Mutating a helical minibinder against a Paenibacillus DinB family protein

A methionine, set among the alanines and histidines of a helix near the C terminus, marks the binding site on the target, a DinB family protein from Paenibacillus. The starting design, an 84-residue minibinder, met this helix and its surroundings with three helices of its own and the loops between them. All structures and effects on binding described here were computed, and none was measured in an experiment.

Target sequence: MSNWIVNQVNFSRNQTLLAASRLTDAESAIIPEGLNNNVKWNLGHIYVVTEKFGFALTGGETNTTEQFLEWFASGTSPRGWTSEPPMLNELISLLQQQLHRISESASNVEQLSRPLTESYTTSTGLHMSTVQESLNFCIYHEAMHFAAIKSIARLVQYANQ

Starting binder sequence: SNDSSSSSDDEFDQFNQQLFQFLFDFFNNDDDDEDFNEQNYEMLRKFLRALESFEDDDDGINFEEFQQFFLQFFDFLDDNFSKK

A model of the two together, with the target as the first chain:
């Protein structure tokens, strides 16, 4: 029987991965004219934020390195990168593995009802106290970056015409 | 907490759900590729610029600022499609 929140996380992530899979690595690195990020950045940003809210805050182990934070944390931009980011296929693979890890850690109601290691309030005032609430934030956060990814991809494709 | 009643989960959840439903519906329309024009291009650039301006903290997007931009974005659509 499918878990409700895991189904929502799966849907969100699969939409993101489908959108990314339609691009080459070179296309994923293009910053559209007048803008400051690219598809690759949005994918890495989804990853690092989901590591925080899906694992660090829920008492799990994160796979985030300091280098990933330098590339992809809030406040960063591809314009500020001082080293080569991962290839698109590497980011897609990490995002697929992350989805699998979430499904293992949130496969039933008992796991979803667990308290976070500490209750968390975002900088904009959203209060979270359970694993389910933290994962729900991840879904909303990814959806907004999915929209950015689709938008950037369309801008890149239009500019190539 | 005393005046934290302003942190009502219902209002925040309703806005986010409407926003995300709109975003998924809008951005999953594959038929847009044939009708994609300069106005769509400028609309998407404006949307993306707003996202770049709202991300400020380790815990993600400033939803309040994004909400205000999103409401202006709807007004822009009405002006550009209703008045023509």
């Amino acid at each position: 029987m499918s878990n409700w929140i895991v189904n929502q996380v799966n849907f969100s992530r699969n939409q993101t991965l489908l959108a990314a899979s339609r691009l080459t690595d070179a296309e994923s690195a293009i910053i559209p004219e007048g803008l400051n990020n690219n598809v690759k950045w949005n994918l890495g940003h989804i990853y690092v934020v989901t590591e925080k809210f899906g694992f660090a805050l829920t008492g799990g182990e994160t796979n985030t390195t300091e280098q990933f934070l330098e590339w992809f944390a809030s406040g960063t931009s591809p314009r500020g990168w001082t080293s080569e980011p991962p290839m698109l296929n590497e980011l897609i693979s990490l995002l697929q593995q992350q989805l699998h890890r979430i499904s293992e850690s949130a496969s039933n109601v008992e796991q979803l009802s667990r308290p976070l290691t500490e209750s968390y309030t975002t900088s904009t005032g959203l209060h979270m106290s359970t694993v389910q609430e933290s994962l729900n934030f991840c879904i909303y956060h990814e959806a907004m970056h999915f929209a950015a990814i689709k938008s950037i991809a369309r801008l890149v494709q239009y500019a190539n015409q | 907490s005393n005046d934290s009643s302003s942190s009502s989960d219902d209002e925040f959840d309703q806005f986010n759900q409407q926003l995300f439903q709109f975003l998924f519906d809008f951005f999953n329309n594959d038929d847009d590729d044939e009708d994609f024009n300069e106005q769509n291009y400028e609309m998407l650039r404006k949307f993306l610029r707003a996202l770049e301006s709202f991300e400020d903290d380790d815990d993600g997007i400033n939803f309040e600022e994004f909400q205000q931009f999103f409401l202006q974005f709807f007004d822009f659509l009405d002006d550009n499609f209703s008045k023509k």

The first design carried F24→Y in the binder's first helix and was, by the model's reckoning, as good a binder as the start. F24 had rested against target F11, Q15 and F146, whereas the tyrosine found no steady partner, and binder D59 lost its hydrogen bond to the backbone of target S123. The contacts did not explain why these losses were tolerated. The mutation was not kept.

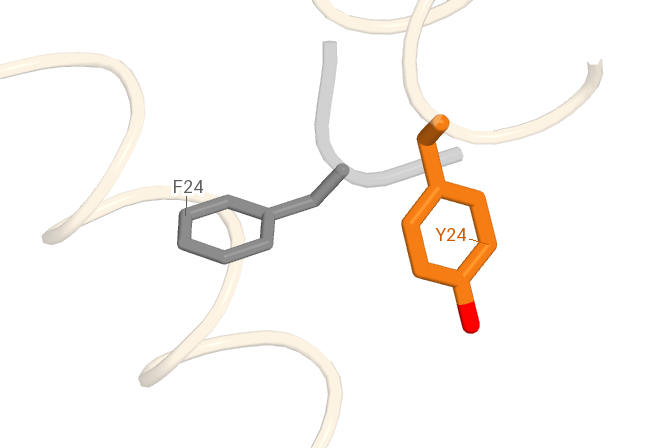
F24→Y, with the old binder laid onto the new pose, the old side chain gray and the new one orange; target residues, blue in close-ups, are too distant to be drawn here. Each close-up shows one of several predicted models, with close polar atoms joined by dashes; the discussion ignores those that don't recur across predictions.

D13→F, also in the first helix, was expected to raise affinity. The aspartate had made no lasting contact, but the phenylalanine lay against target W4 and Q132, and binder N28 gained a hydrogen bond to target K150. An aromatic ring plausibly suited the face of a tryptophan better than a short, charged side chain did. This became the best design so far.

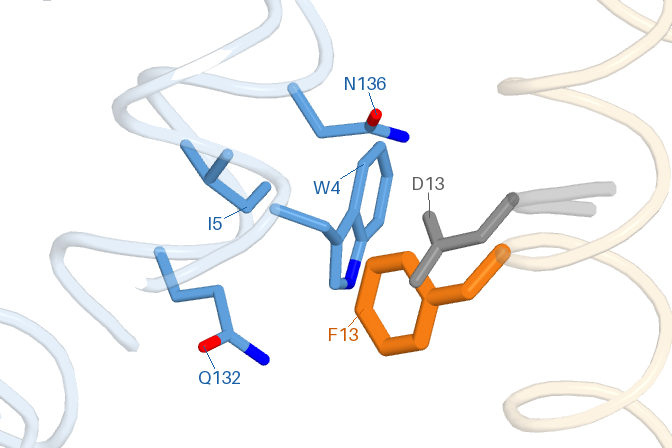
D13→F beside target W4, I5, Q132 and N136, with the old binder laid onto the new pose.

With L44→M in the second helix, the modelled binder probably bound as strongly as the best design so far. Methionine touched the same target residues as leucine, S151, R154 and L155, suggesting that either nonpolar chain could fill this space. Leucine was retained.

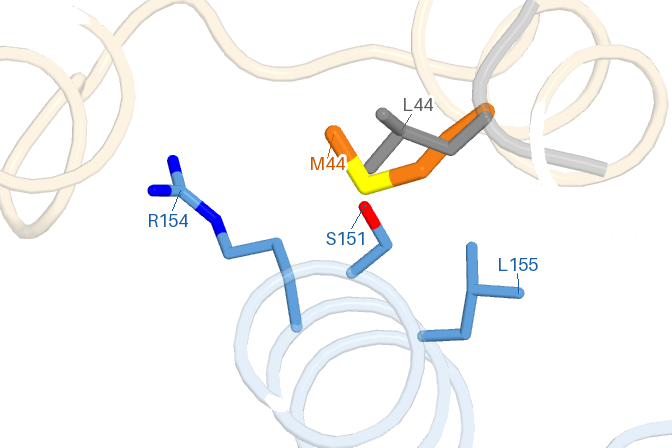
L44→M with target S151, R154 and L155.

F24→Y was then made in the design containing F13, and the model rated the result a stronger binder. Here both rings lay against target F11, S12, Q15, A143 and F146, but tyrosine also formed a hydrogen bond with S12. That bond, added without giving up the ring's contacts, was a likely source of the gain. The mutation was carried forward, its value having depended on the binder around it.

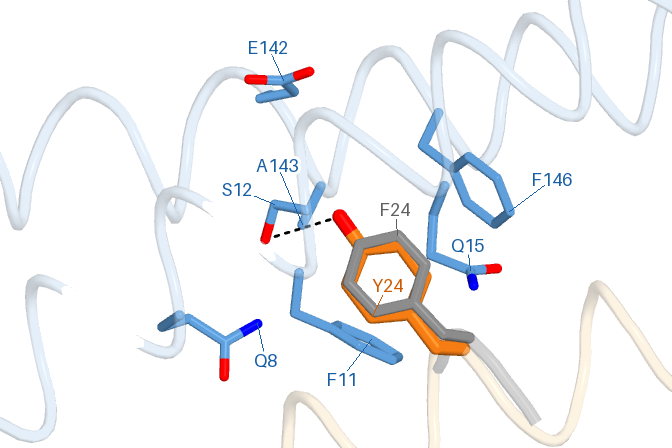
F24→Y among target F11, S12, Q15, A143 and F146.

Together, N16→M in the first helix and E55→L in the loop after the second were expected to lower affinity. M16 stayed against target Y140 but lacked the asparagine's hydrogen bond to it. L55 exchanged the glutamate's hydrogen bonds to target H45 and H145 for nonpolar contact with M144 and H145. Either change could have been responsible, and neither was kept.

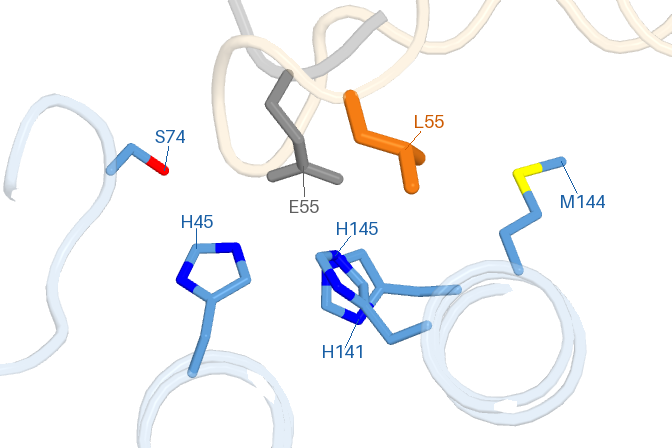
E55→L with target H45, H141, M144 and H145.

The design combining R49→Y and L51→Y in the second helix probably bound less strongly, according to the model. Y49 still touched target L35 but lost the arginine's hydrogen bond to the G34 backbone. Y51 kept the contact with target A148 and reached M144, bonding to its backbone. A bulky ring may have fitted poorly against the target helix, although the two mutations were not separated. Both were dropped.

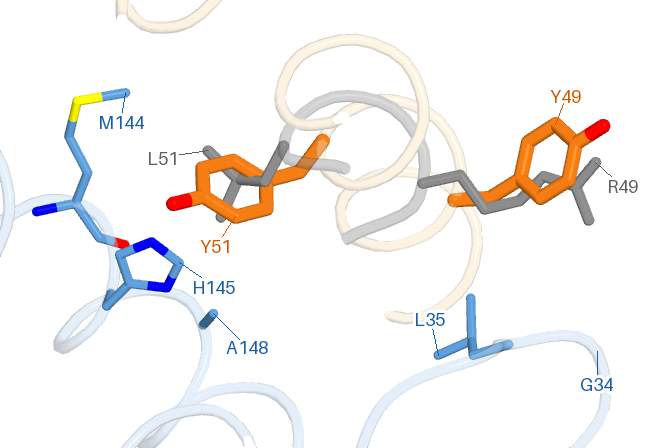
R49→Y and L51→Y with target G34, L35, M144, H145 and A148.

E55→L alone was computed to bind about as well as the best design so far. Leucine again traded the hydrogen bonds to the histidines for contact with target M144 and H145, while binder D58 picked up a bond to target H45, perhaps in compensation. The earlier decline therefore pointed to N16→M or to the pairing. E55 stayed.

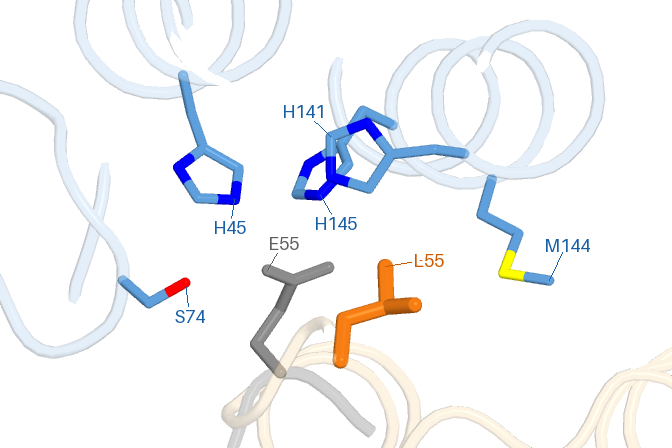
E55→L near target H45, S74, M144 and H145.

D30→L, toward the end of the first helix, was predicted to raise affinity. The aspartate had had no steady partner, whereas leucine leaned on target R154 and formed a hydrogen bond to it through its own backbone. An acid might seem the natural match for arginine, but arginine also has a hydrocarbon stem, which leucine may have covered. Binder I61, F66 and F70 also gained contacts with target F137, Y140 and A147, respectively. The mutation was adopted.

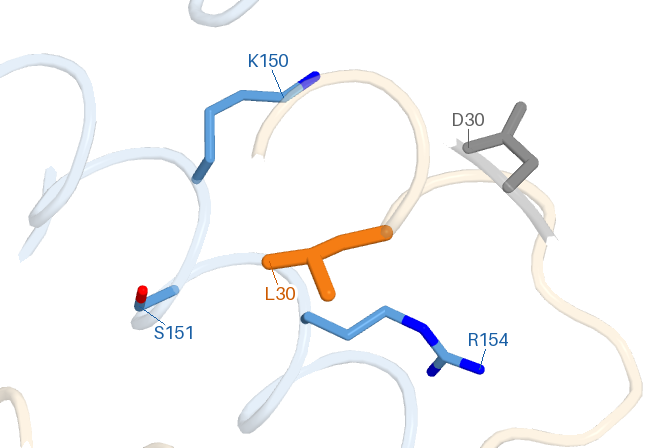
D30→L beside target K150, S151 and R154, with the old binder laid onto the new pose.

The S6→I variant probably bound as strongly as its parent in the model. Neither side chain, in the binder's N-terminal loop, engaged the target steadily, and a new contact between binder Q17 and target W4 brought no evident benefit. Serine remained.

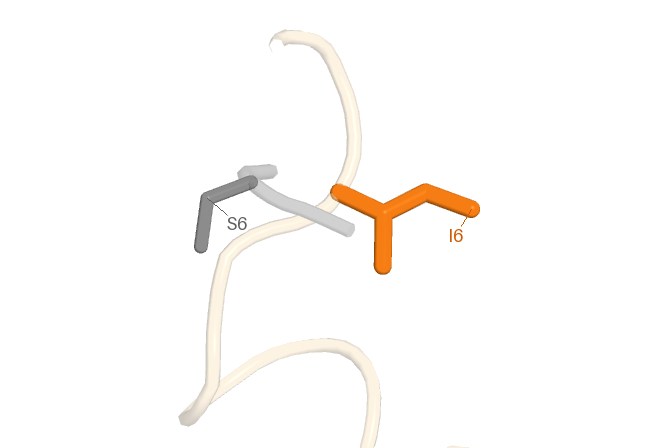
S6→I, with no target residue near enough to draw.

By the model's reckoning, Y24→S with the loop mutation D58→T gave a weaker binder. Serine touched and hydrogen-bonded to target Q15 but gave up F11, S12, A143 and F146. T58 lost a backbone hydrogen bond to target S74 and only grazed K52, F53, S74 and F137, while binder F20 lost contact with target Q8 and I139. Removal of the ring was a plausible cause, though not an isolated one. The pair was discarded.

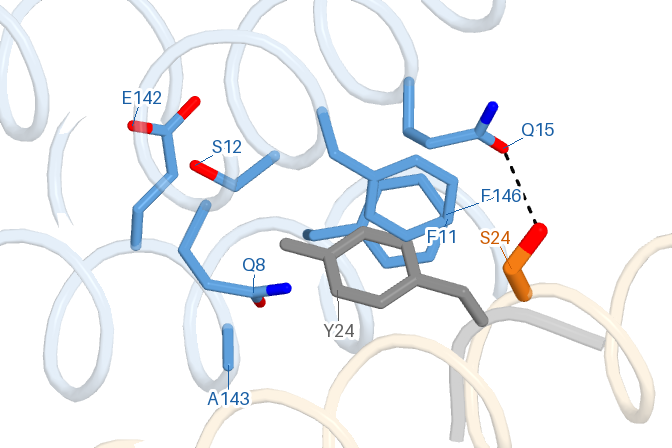
Y24→S with target F11, S12, Q15, A143 and F146.

D56→A and N62→D, both in the loop between the second and third helices, were together expected to increase affinity. Position 56 brushed target S74 before and both S74 and G75 afterwards, while position 62 went from resting on target T124 to skimming T124 and Y140. Nearby, binder E55 gained a backbone-to-backbone hydrogen bond with target G75 and contact with H145, although binder N16 lost its bond to target Y140. The loop may have settled more favorably, but neither mutation could be credited alone. Both were carried forward.

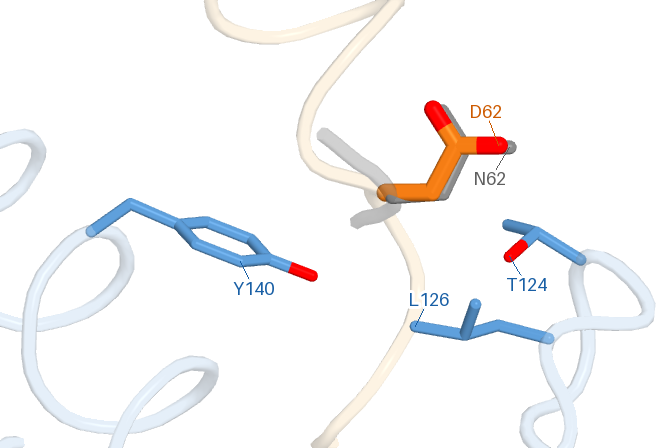
N62→D with target T124, L126 and Y140.

Q17→Y in the first helix probably left binding as strong as before, on the model's estimate. Neither glutamine nor tyrosine held a steady contact, so the added ring apparently had nothing to contribute. It was not kept.

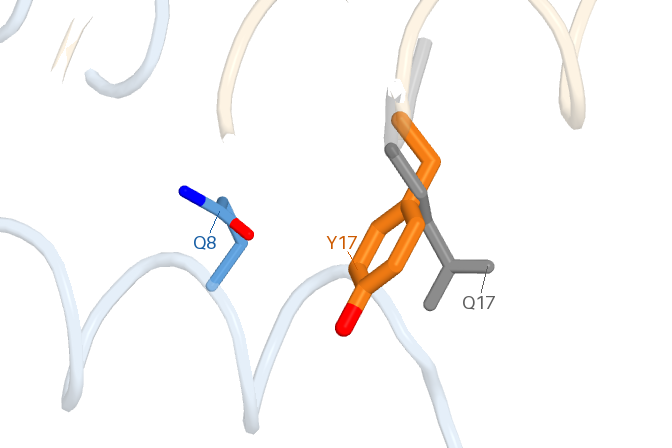
Q17→Y with target Q8.

E55→L, now made in the altered loop, was reckoned by the model to match the best design so far. Leucine kept the contact with target H145 and added M144, but the backbone bond to G75 disappeared. Gain and loss may have cancelled, and glutamate was retained.

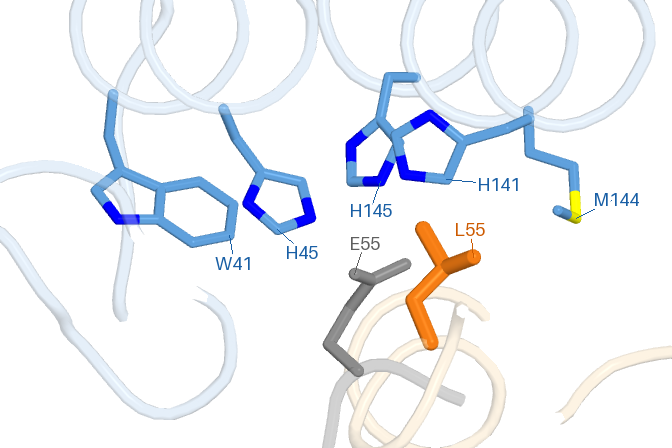
E55→L among target W41, H45, H141, M144 and H145.

S7→I, at the start of the first helix, was expected to reduce affinity. Neither residue had a stable target contact, so there was no local explanation. Far along the chain, binder E55 and D57 lost backbone hydrogen bonds to target G75 and S74, respectively, which suggested an indirect effect on the pose. Serine stayed.

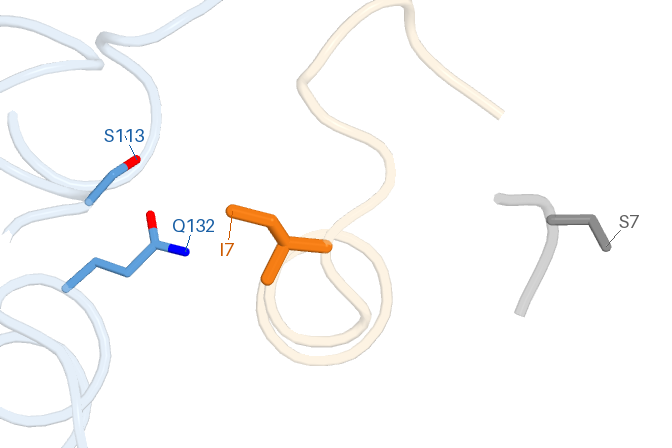
S7→I with target S113 and Q132, the old binder laid onto the new pose.

The reversion Y24→F probably bound less strongly, as modelled. Phenylalanine still met target F11, S12, Q15 and F146, but lost the hydrogen bond to S12 and the contact with A143. Some loop hydrogen bonds vanished too, yet the result agreed with the earlier inference that the hydroxyl mattered. Y24 was retained.

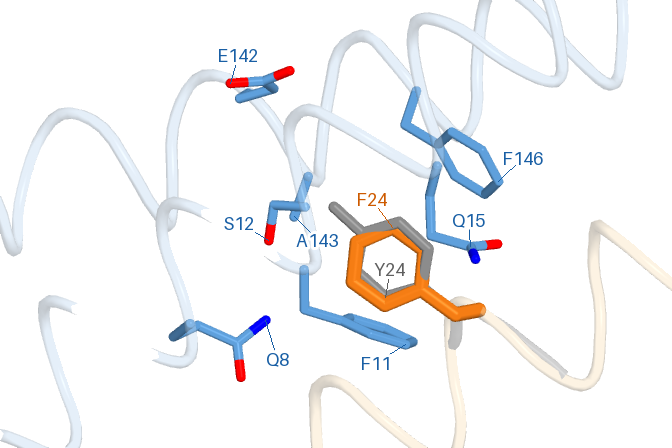
Y24→F among target F11, S12, Q15, A143 and F146.

R49→K in the second helix gave a binder computed to be as good as the best design so far. Arginine had only lightly touched target G34 and L35, whereas lysine bonded to the G34 backbone and lay against L35. These closer contacts yielded no clear predicted advantage, and arginine remained.

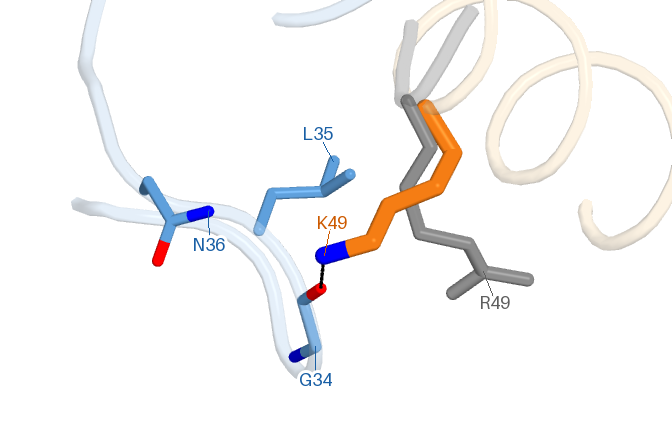
R49→K with target G34, L35 and N36.

The best design overall combined D13→F, F24→Y, D30→L, D56→A and N62→D. It was predicted to bind far better than the start, and its interface was modelled with confidence.

Final binder sequence: SNDSSSSSDDEFFQFNQQLFQFLYDFFNNLDDDEDFNEQNYEMLRKFLRALESFEADDDGIDFEEFQQFFLQFFDFLDDNFSKK

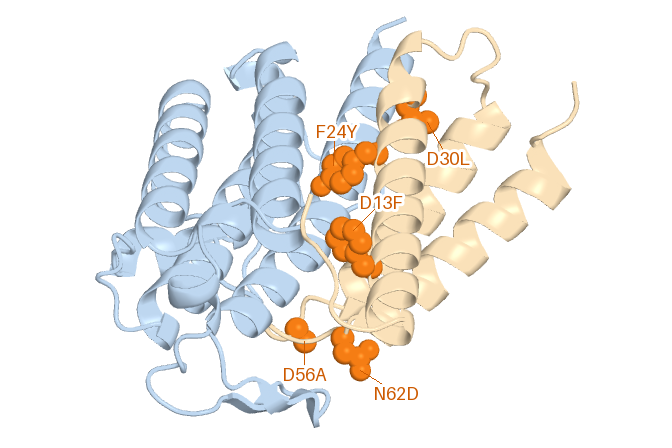
The final complex, with the target pale blue, the binder pale orange and the side chains that differ from the start as orange spheres.

Taken together, the predictions favored a first helix with large, mostly nonpolar side chains wherever they could reach the target: an aromatic at binder position 13 against target W4, a tyrosine at 24 that met F11 and F146 while bonding to S12, and a leucine at 30 against R154. Binder F20, F27, L44, L48, L51, F66 and F70 covered the target helix from I139 to L155, including M144, although most of these positions were never varied; methionine also served at 44. Polar groups held the margins, where binder D31 paired with target R22 and K150, E52 with N36, D58 with K52 and S74, and D59 with Y120 and S123. In the binder's loop, A56 and D62 were favored as a pair, and position 55 accepted glutamate or leucine.

The predictions argued against replacing binder Y24 once it was seated, and against the combinations N16→M with E55→L and R49→Y with L51→Y. Larger hydrophobic side chains that found no partner, at binder positions 6, 7 and 17, left predicted binding unchanged or weakened it.